Substitutions in a nanobody against Arabidopsis FAD synthetase 1

The starting design is a 123-residue nanobody (VHH) modelled against chloroplastic FAD synthetase 1 (RIBF1) of Arabidopsis thaliana. It sits on a patch of loops and helices, mainly through CDR3, with support from CDR1 and CDR2. All structures and binding changes here are computed predictions, not experimental observations.

Target sequence: AEGLSPVAGGIVALGKFDALHIGHRELAIQAARIGTPYLLSFVGLAEVLGWKPRAPIVAKCDRKRVLSSWASYCGNIAPVEFEIEFASVRHLNPQQFVEKLSRELRVCGVVAGENYRFGYRASGDASELVRLCKDFGISAYIINSVMDKNQVSVNTEEEDSKSKERGQVSSTRVRHALAAGDVRYVTELLGRPHRVISRTRTQDLTSKRGRISLQTSSLLNLPPGNGVYKACSLIVGDKHPISCKVIVDTSNLYIETEEERFHNSDESQEFQLLGIEFG

Starting design: ELQLVESGGGLVQAGGSLTVSCAASGFTFDYYAMSWSRQAPGKERELVAAITSGGTTYYADTVKGRFTISRDNAKNTLYLQMNSLKPEDTAMYYCAAKPSYWGFDLSEDFDYWGQGTQVTVSG

Folding the sequences together gives this model.
């Protein structure tokens, strides 16, 4: 994207922000301690590469809600996501990328994790980011990896081989935990309950025999693995969450609740977004 | 349409050597970090080795010094040379890919996976 940069003068967190997990949140927190926080995200990867896209961990329409919830950690300033088309940057070497940040986007600083790689063929690392940013007049801050809290608690006394295997918080761990149906662990990794969004026909929100049935194909992001989840919340429009049980199978997601009808006050909309929180 | 096809697995005696390879197609190989992971029966999949498009490598402690990851960007092929093999190296070995530009973190998602090749170490 060319033209005036909405991130000018800001502090940009660099990374892959697919899960918006607590490690991603830490980058935003550190950016906010320095200036106006932004997350720089890359989009269009599947189109450029011809790969089938994977189900996202966070539905695109839900990302702003998640980022807004970080305002309390970020000095009451919710970080804002700035998207760059992958096609426009895929050929840039590390110096060219930092030049883009400085001259085109006009950022004042960057925050990145210690394992961050960037530029063509991942040729730039965190130390090169610091050096190049200095050359182009941008502040650079390298942030230590966020470790799994449960593992840290277990390791305070002595070594445990199981806790060593659960080290760094990552999107891979979130996906693995979701596939295993371990929604409590997903909550710990994300710092929030996992919310699945469905684009649902308004007529399908009427309970039949105490159950709403949704097709898995209507989900906008990754559900947990097949199983029964007893401590869930259903979110319909702006209404208060409704306690429910959710049953996930390969083709369908079933929501069971005491309430028989779920309405927005206006039924003229053919589709509505339905949120399901697990845990 | 990205495809990752592993080959070269088989039965080998303890102390022996084996090379597995992964043929990649349907994408610009130079833009991808590649990895080998393995999964033994009843165990979770573990990252064995990874290599950036620029040639920087990472190894799990259990294989460091015995295994070598390499890539041939002209042939779109990833290799894992396994020396001094032990029975505990017995596993299904999987090739994986992710874009290098998004960063490289051993615990980050690899976006695509092959179907695997079996390596069995006897003795």

Numbering is sequential along each chain and follows no antibody scheme. The binder's Tyr101 and Trp102 rest against target Phe86 and Phe42, respectively. Its Gly103 pairs with the backbone of target Arg117, and its Asp111 forms salt bridges with target Lys16 and Arg54.

Step 1. In p.Thr56Gln + p.Trp102Asn, the outgoing CDR2 threonine grazes target Arg117 and the CDR3 tryptophan lies against target Phe42. From what the model says, the pair likely has little effect on binding, so the starting design remains the current lead. The pose shifts, with Gln56 hydrogen bonding to the target backbone at Ser123 and Asn102 at Gly119. These bonds may offset the loss of the large ring.

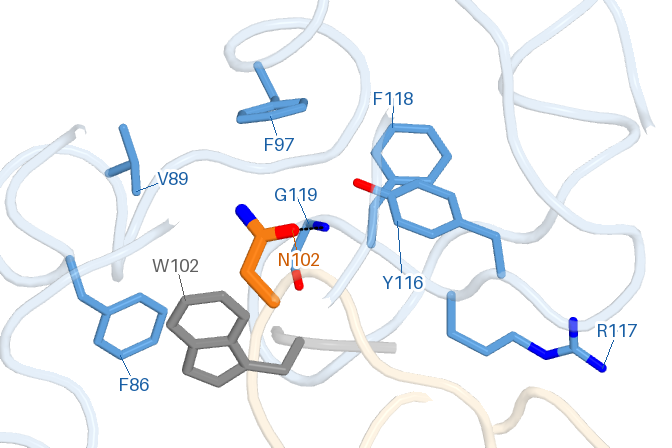
The p.Trp102Asn site with target Phe86, Phe118 and Gly119, showing the old side chain in gray, the new one in orange and target residues in blue. Throughout, dashed lines are the polar contacts of just the one model drawn; only those that persist from model to model count as bonds in the text.

Step 2. The pair p.Tyr31Gln + p.Tyr101Ile replaces a CDR1 tyrosine resting on target Arg90 and a CDR3 tyrosine resting on target Phe86. Applied to this binder, it is predicted to be detrimental to binding and is dropped. No reliable pose emerges. One or both flat rings may be needed, but their effects cannot be separated.

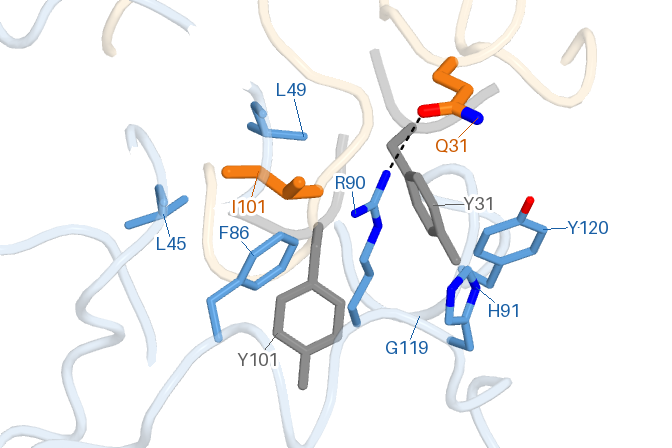
The p.Tyr31Gln + p.Tyr101Ile sites with target Leu49, Phe86 and Arg90.

Step 3. Before p.Thr56Ser + p.Ser100Tyr, the threonine just reaches target Arg117 and the CDR3 serine sits against target Arg121. The variant is predicted to bind the target far better and becomes the current lead. Ser56 hydrogen bonds to target Arg117, and Tyr100 lies on target Ala122. Binder Thr52 and Thr57 also gain hydrogen bonds to this target loop. The smaller serine may let CDR2 settle closer, though neither substitution is tested alone.

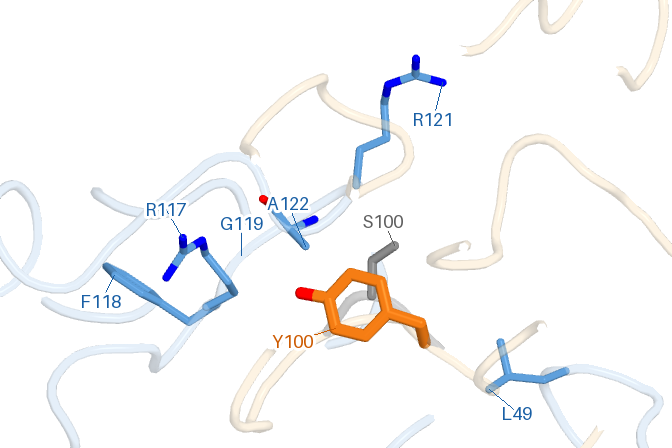
The p.Ser100Tyr site with target Arg117, Arg121 and Ala122.

Step 4. The set p.Tyr100Asp + p.Ser107Thr + p.Asp109Ser falls within CDR3. Tyr100 contacts target Ala122, Ser107 hydrogen bonds to target Asn115 and Gln168, and Asp109 forms a salt bridge with target Arg54 while lying near the like charge of target Asp18. The variant is expected to bind far less avidly than the current lead and is discarded. The model cannot place it with confidence. A new charge at position 100 and the removal of the salt bridge are both possible causes.

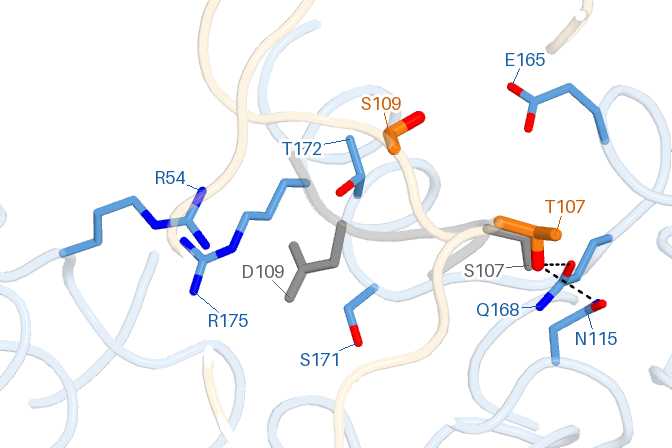
The p.Ser107Thr + p.Asp109Ser sites with target Arg54, Asn115, Gln168 and Thr172.

Step 5. In p.Thr28Arg + p.Tyr100Ser + p.Ser107Thr, Thr28 of CDR1 has no lasting target contact, Tyr100 meets target Ala122, and Ser107 bonds to target Asn115 and Gln168. Versus the current lead, the variant is predicted to bind about equally well, and it is not kept. Arg28 finds no steady partner, Ser100 makes only glancing contacts, and Thr107 keeps the bond to Gln168. Salt bridges appear on the binder's framework, but its Gly103 loses the backbone bond to target Arg117, so gains and losses may cancel.

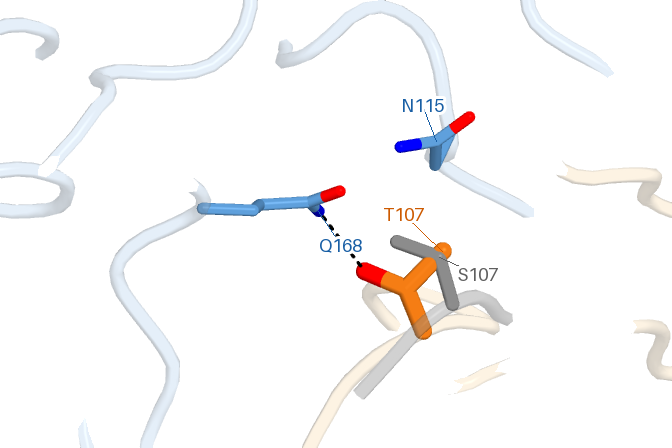
The p.Ser107Thr site with target Asn115 and Gln168.

Step 6. On its own, p.Ser107Thr replaces the serine that hydrogen bonds to target Asn115 and Gln168. According to the model, it likely enhances binding, and it joins the current lead. Thr107 keeps both bonds and still leans on Asn115, so the contacts do not explain the gain. Its branched side chain may hold the hydroxyl more steadily.

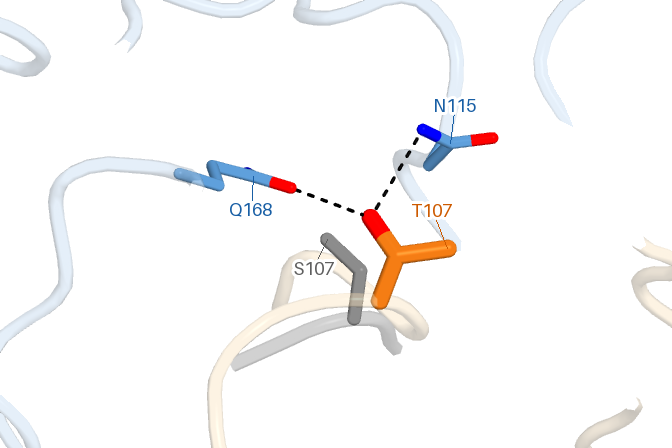
Target Asn115 and Gln168 beside p.Ser107Thr.

Step 7. The substitution p.Tyr100Asp puts a short acid in place of the ring lying on target Ala122. It is predicted to be strongly detrimental to binding and is dropped. Asp100 only brushes target Arg121 and Ala122, and the pose shifts. Binder Asp30 loses its salt bridge to target Arg121, and binder Tyr31 its hydrogen bond to target Arg90. A carboxylate may be costly to shield from water here, which could also contribute to step 4.

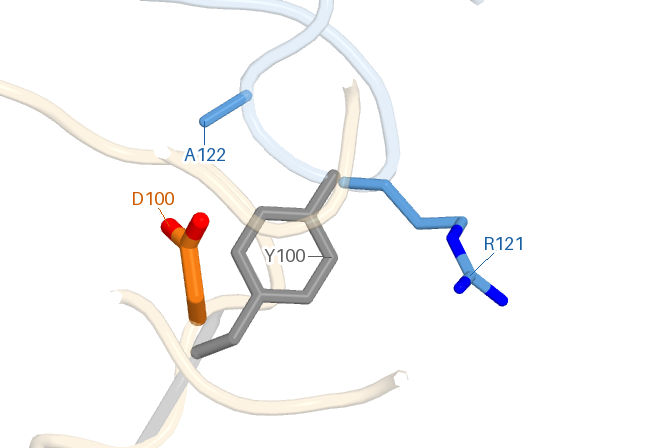
The p.Tyr100Asp site with target Arg121 and Ala122, with the old binder laid onto the new pose.

Step 8. The pair p.Trp102Asn + p.Phe110Asn changes two CDR3 aromatics. Trp102 sits among target Phe42, Phe86, Val89, Leu92, Phe97 and Phe118, while Phe110 skims target Thr172. In the model the variant binds far worse, and the current lead stands. Asn102 bonds to the backbone of target Gly119 but touches much less of the pocket, and binder Tyr32, Thr52 and Ser53 lose contacts. Poorer hydrophobic filling is a plausible cause. However, step 1 tolerates Asn102 in a shifted pose, so the background or Asn110 may matter too.

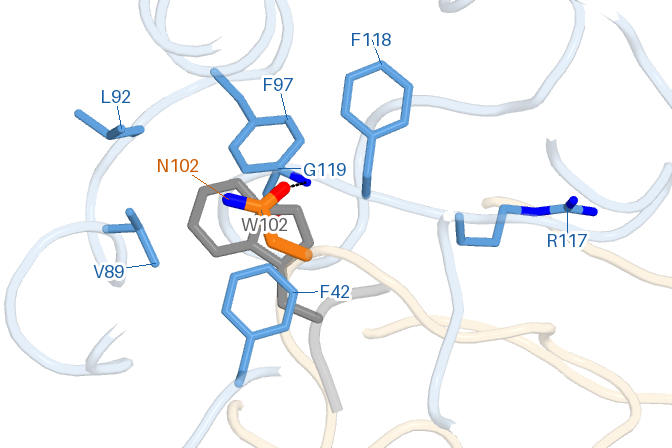
The p.Trp102Asn site with target Phe42, Val89, Leu92 and Phe97.

Step 9. In p.Ala33Gly + p.Tyr100Ser, the CDR1 alanine has no stable target contact and the tyrosine rests on target Ala122. The variant is predicted to bind more avidly than the current lead and replaces it. Gly33 has no steady partner either, and Ser100 only grazes target Trp51. Binder Phe104 gains contact with target Arg117, while binder Trp102 loses target Phe118. Glycine may give the loops room to adjust, though it is not isolated here. Tyr100 is evidently dispensable in this setting.

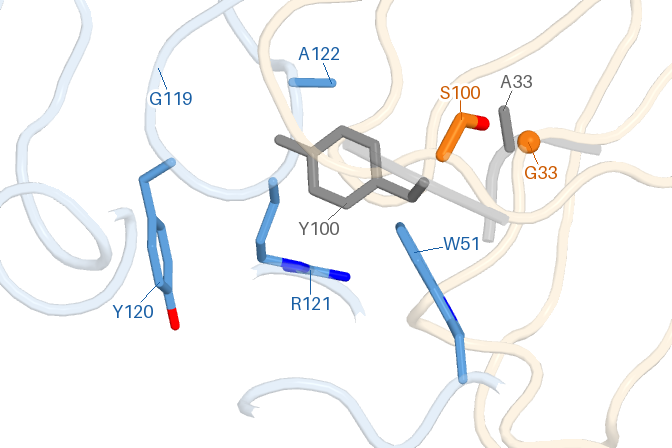
The p.Ala33Gly + p.Tyr100Ser sites with target Trp51, Arg121 and Ala122.

Step 10. The pair p.Tyr31Trp + p.Gly33Ala alters CDR1, where Tyr31 lies against target Leu49 and Trp51 and hydrogen bonds to target Arg90, and Gly33 makes no lasting contact. Versus the current lead, predicted binding is about equal, and the pair is not adopted. Trp31 keeps both nonpolar contacts without the hydrogen bond, suggesting that another aromatic can serve in this background.

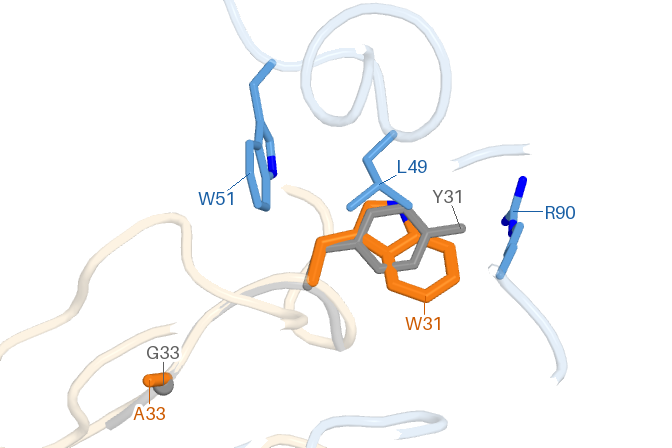
The p.Tyr31Trp + p.Gly33Ala sites with target Leu49, Trp51 and Arg90.

Step 11. Here p.Tyr31Trp alone replaces the same tyrosine at target Leu49, Trp51 and Arg90. From what the model says, it likely diminishes binding sharply, and it is dropped. Trp31 scarcely reaches Leu49 and Arg90, and binder Thr52 loses its contact with target Arg117 and its bond to target Ala122. Only position 33 differs from step 10, so the bulkier ring may depend on a loop shape that alanine supports and glycine does not.

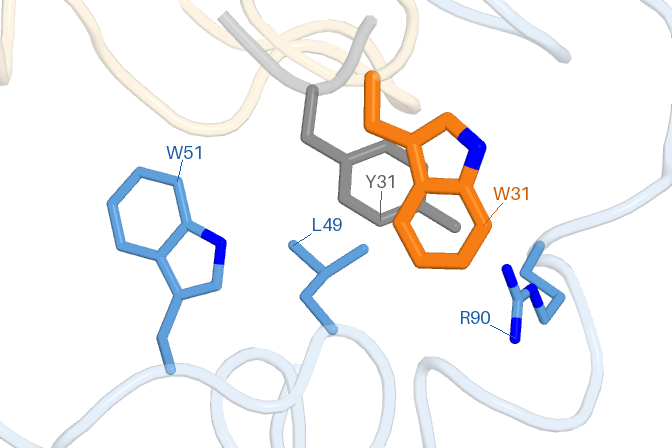
The p.Tyr31Trp site with target Leu49, Trp51 and Arg90.

Step 12. The substitution p.Leu106Val shortens a CDR3 residue that pairs with the backbone of target Asn115 and leans on target Arg117. Applied to this binder, it is predicted to be slightly detrimental and is not kept. Val106 preserves both contacts. Farther away, binder Thr52, Ser53 and Tyr101 gain contacts, but CDR1 loses its salt bridge to target Arg121 and Tyr31's packing against target Leu49 and Trp51. The small cost may therefore be indirect.

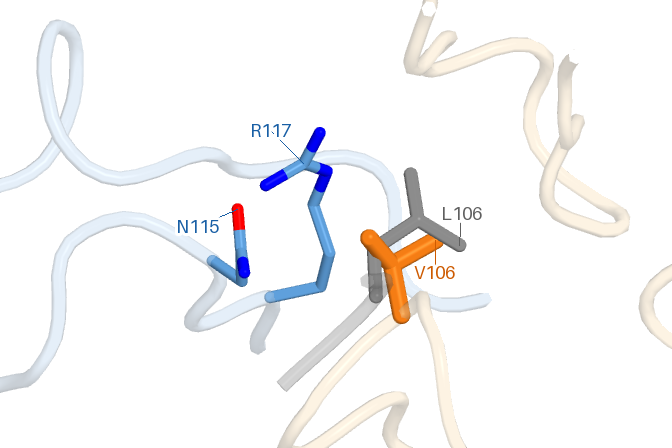
The p.Leu106Val site with target Asn115 and Arg117.

Step 13. In p.Gly33Ala + p.Gly54Ser, Gly33 has no steady partner and Gly54 of CDR2 pairs with the backbone of target Arg121. The variant is expected to bind about as well, so the current lead stays. Ser54 keeps that pairing and adds hydrogen bonds to the target backbone at Arg121 and Ala122, while Ala33 adds no stable contact. The new bonds may merely replace bonds to water.

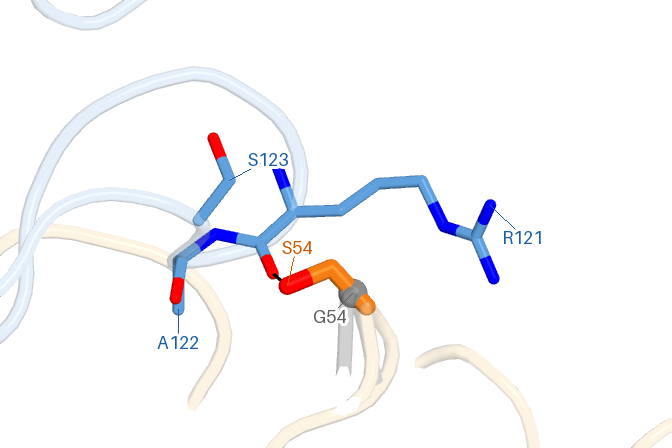
The p.Gly54Ser site with target Arg121, Ala122 and Ser123.

Step 14. The substitution p.Tyr58Trp enlarges a CDR2 ring that lightly touches target Asn115 and Arg117. The variant is predicted to bind about as well as the current lead and is not carried forward. Trp58 hydrogen bonds to Asn115, but binder Asp109 loses its salt bridge to target Arg173, and binder Glu46 approaches the like charge of target Glu165. These changes plausibly balance.

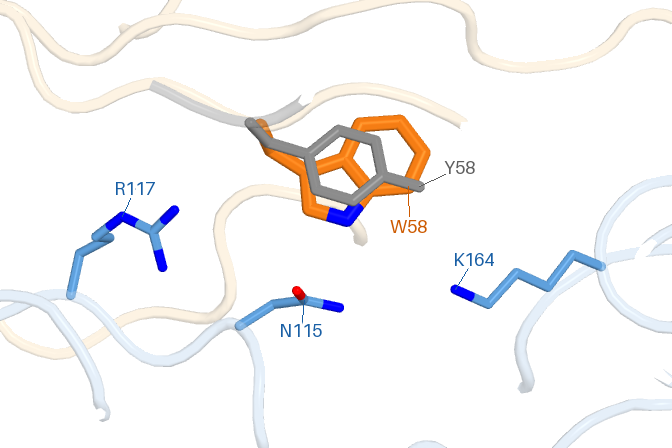
The p.Tyr58Trp site with target Asn115, Arg117 and Lys164.

The best design overall comes from step 9. It carries p.Ala33Gly + p.Thr56Ser + p.Ser107Thr, with position 100 back at its original serine. It is predicted to bind far better than the starting design, and its interface is modelled with confidence.

Final design: ELQLVESGGGLVQAGGSLTVSCAASGFTFDYYGMSWSRQAPGKERELVAAITSGGSTYYADTVKGRFTISRDNAKNTLYLQMNSLKPEDTAMYYCAAKPSYWGFDLTEDFDYWGQGTQVTVSG

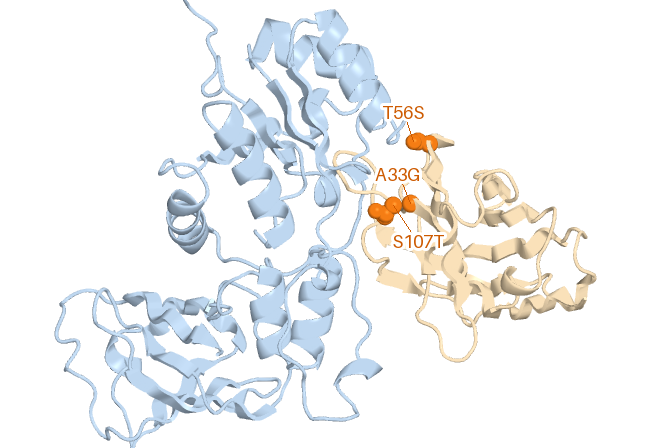
The whole final complex, with the target in pale blue, the binder in pale orange and side chains that differ from the start as orange spheres.

The predictions favor a binder that follows the target loop from Asn115 to Ala122, using backbone hydrogen bonds from CDR2 and from CDR3 positions 101, 103, 104 and 106. Small hydroxyl side chains suit the edges of this loop, with Ser56 at target Arg117 and Thr107 at target Asn115 and Gln168. Aromatics cover the nonpolar surface: Trp102 fills the pocket around target Phe42, Phe86 and Phe97, while Tyr31 and Tyr101 lie on target Leu49 and Trp51. Binder Asp30, Asp109 and Asp111 pair with target Arg121, Arg173 and Arg54, respectively.

At binder position 100, the predictions favor an uncharged serine or tyrosine over aspartate, and at 106 they slightly favor leucine over valine. They disfavor Trp31 combined with Gly33, as well as removing the aromatic pairs at 31 and 101 or at 102 and 110.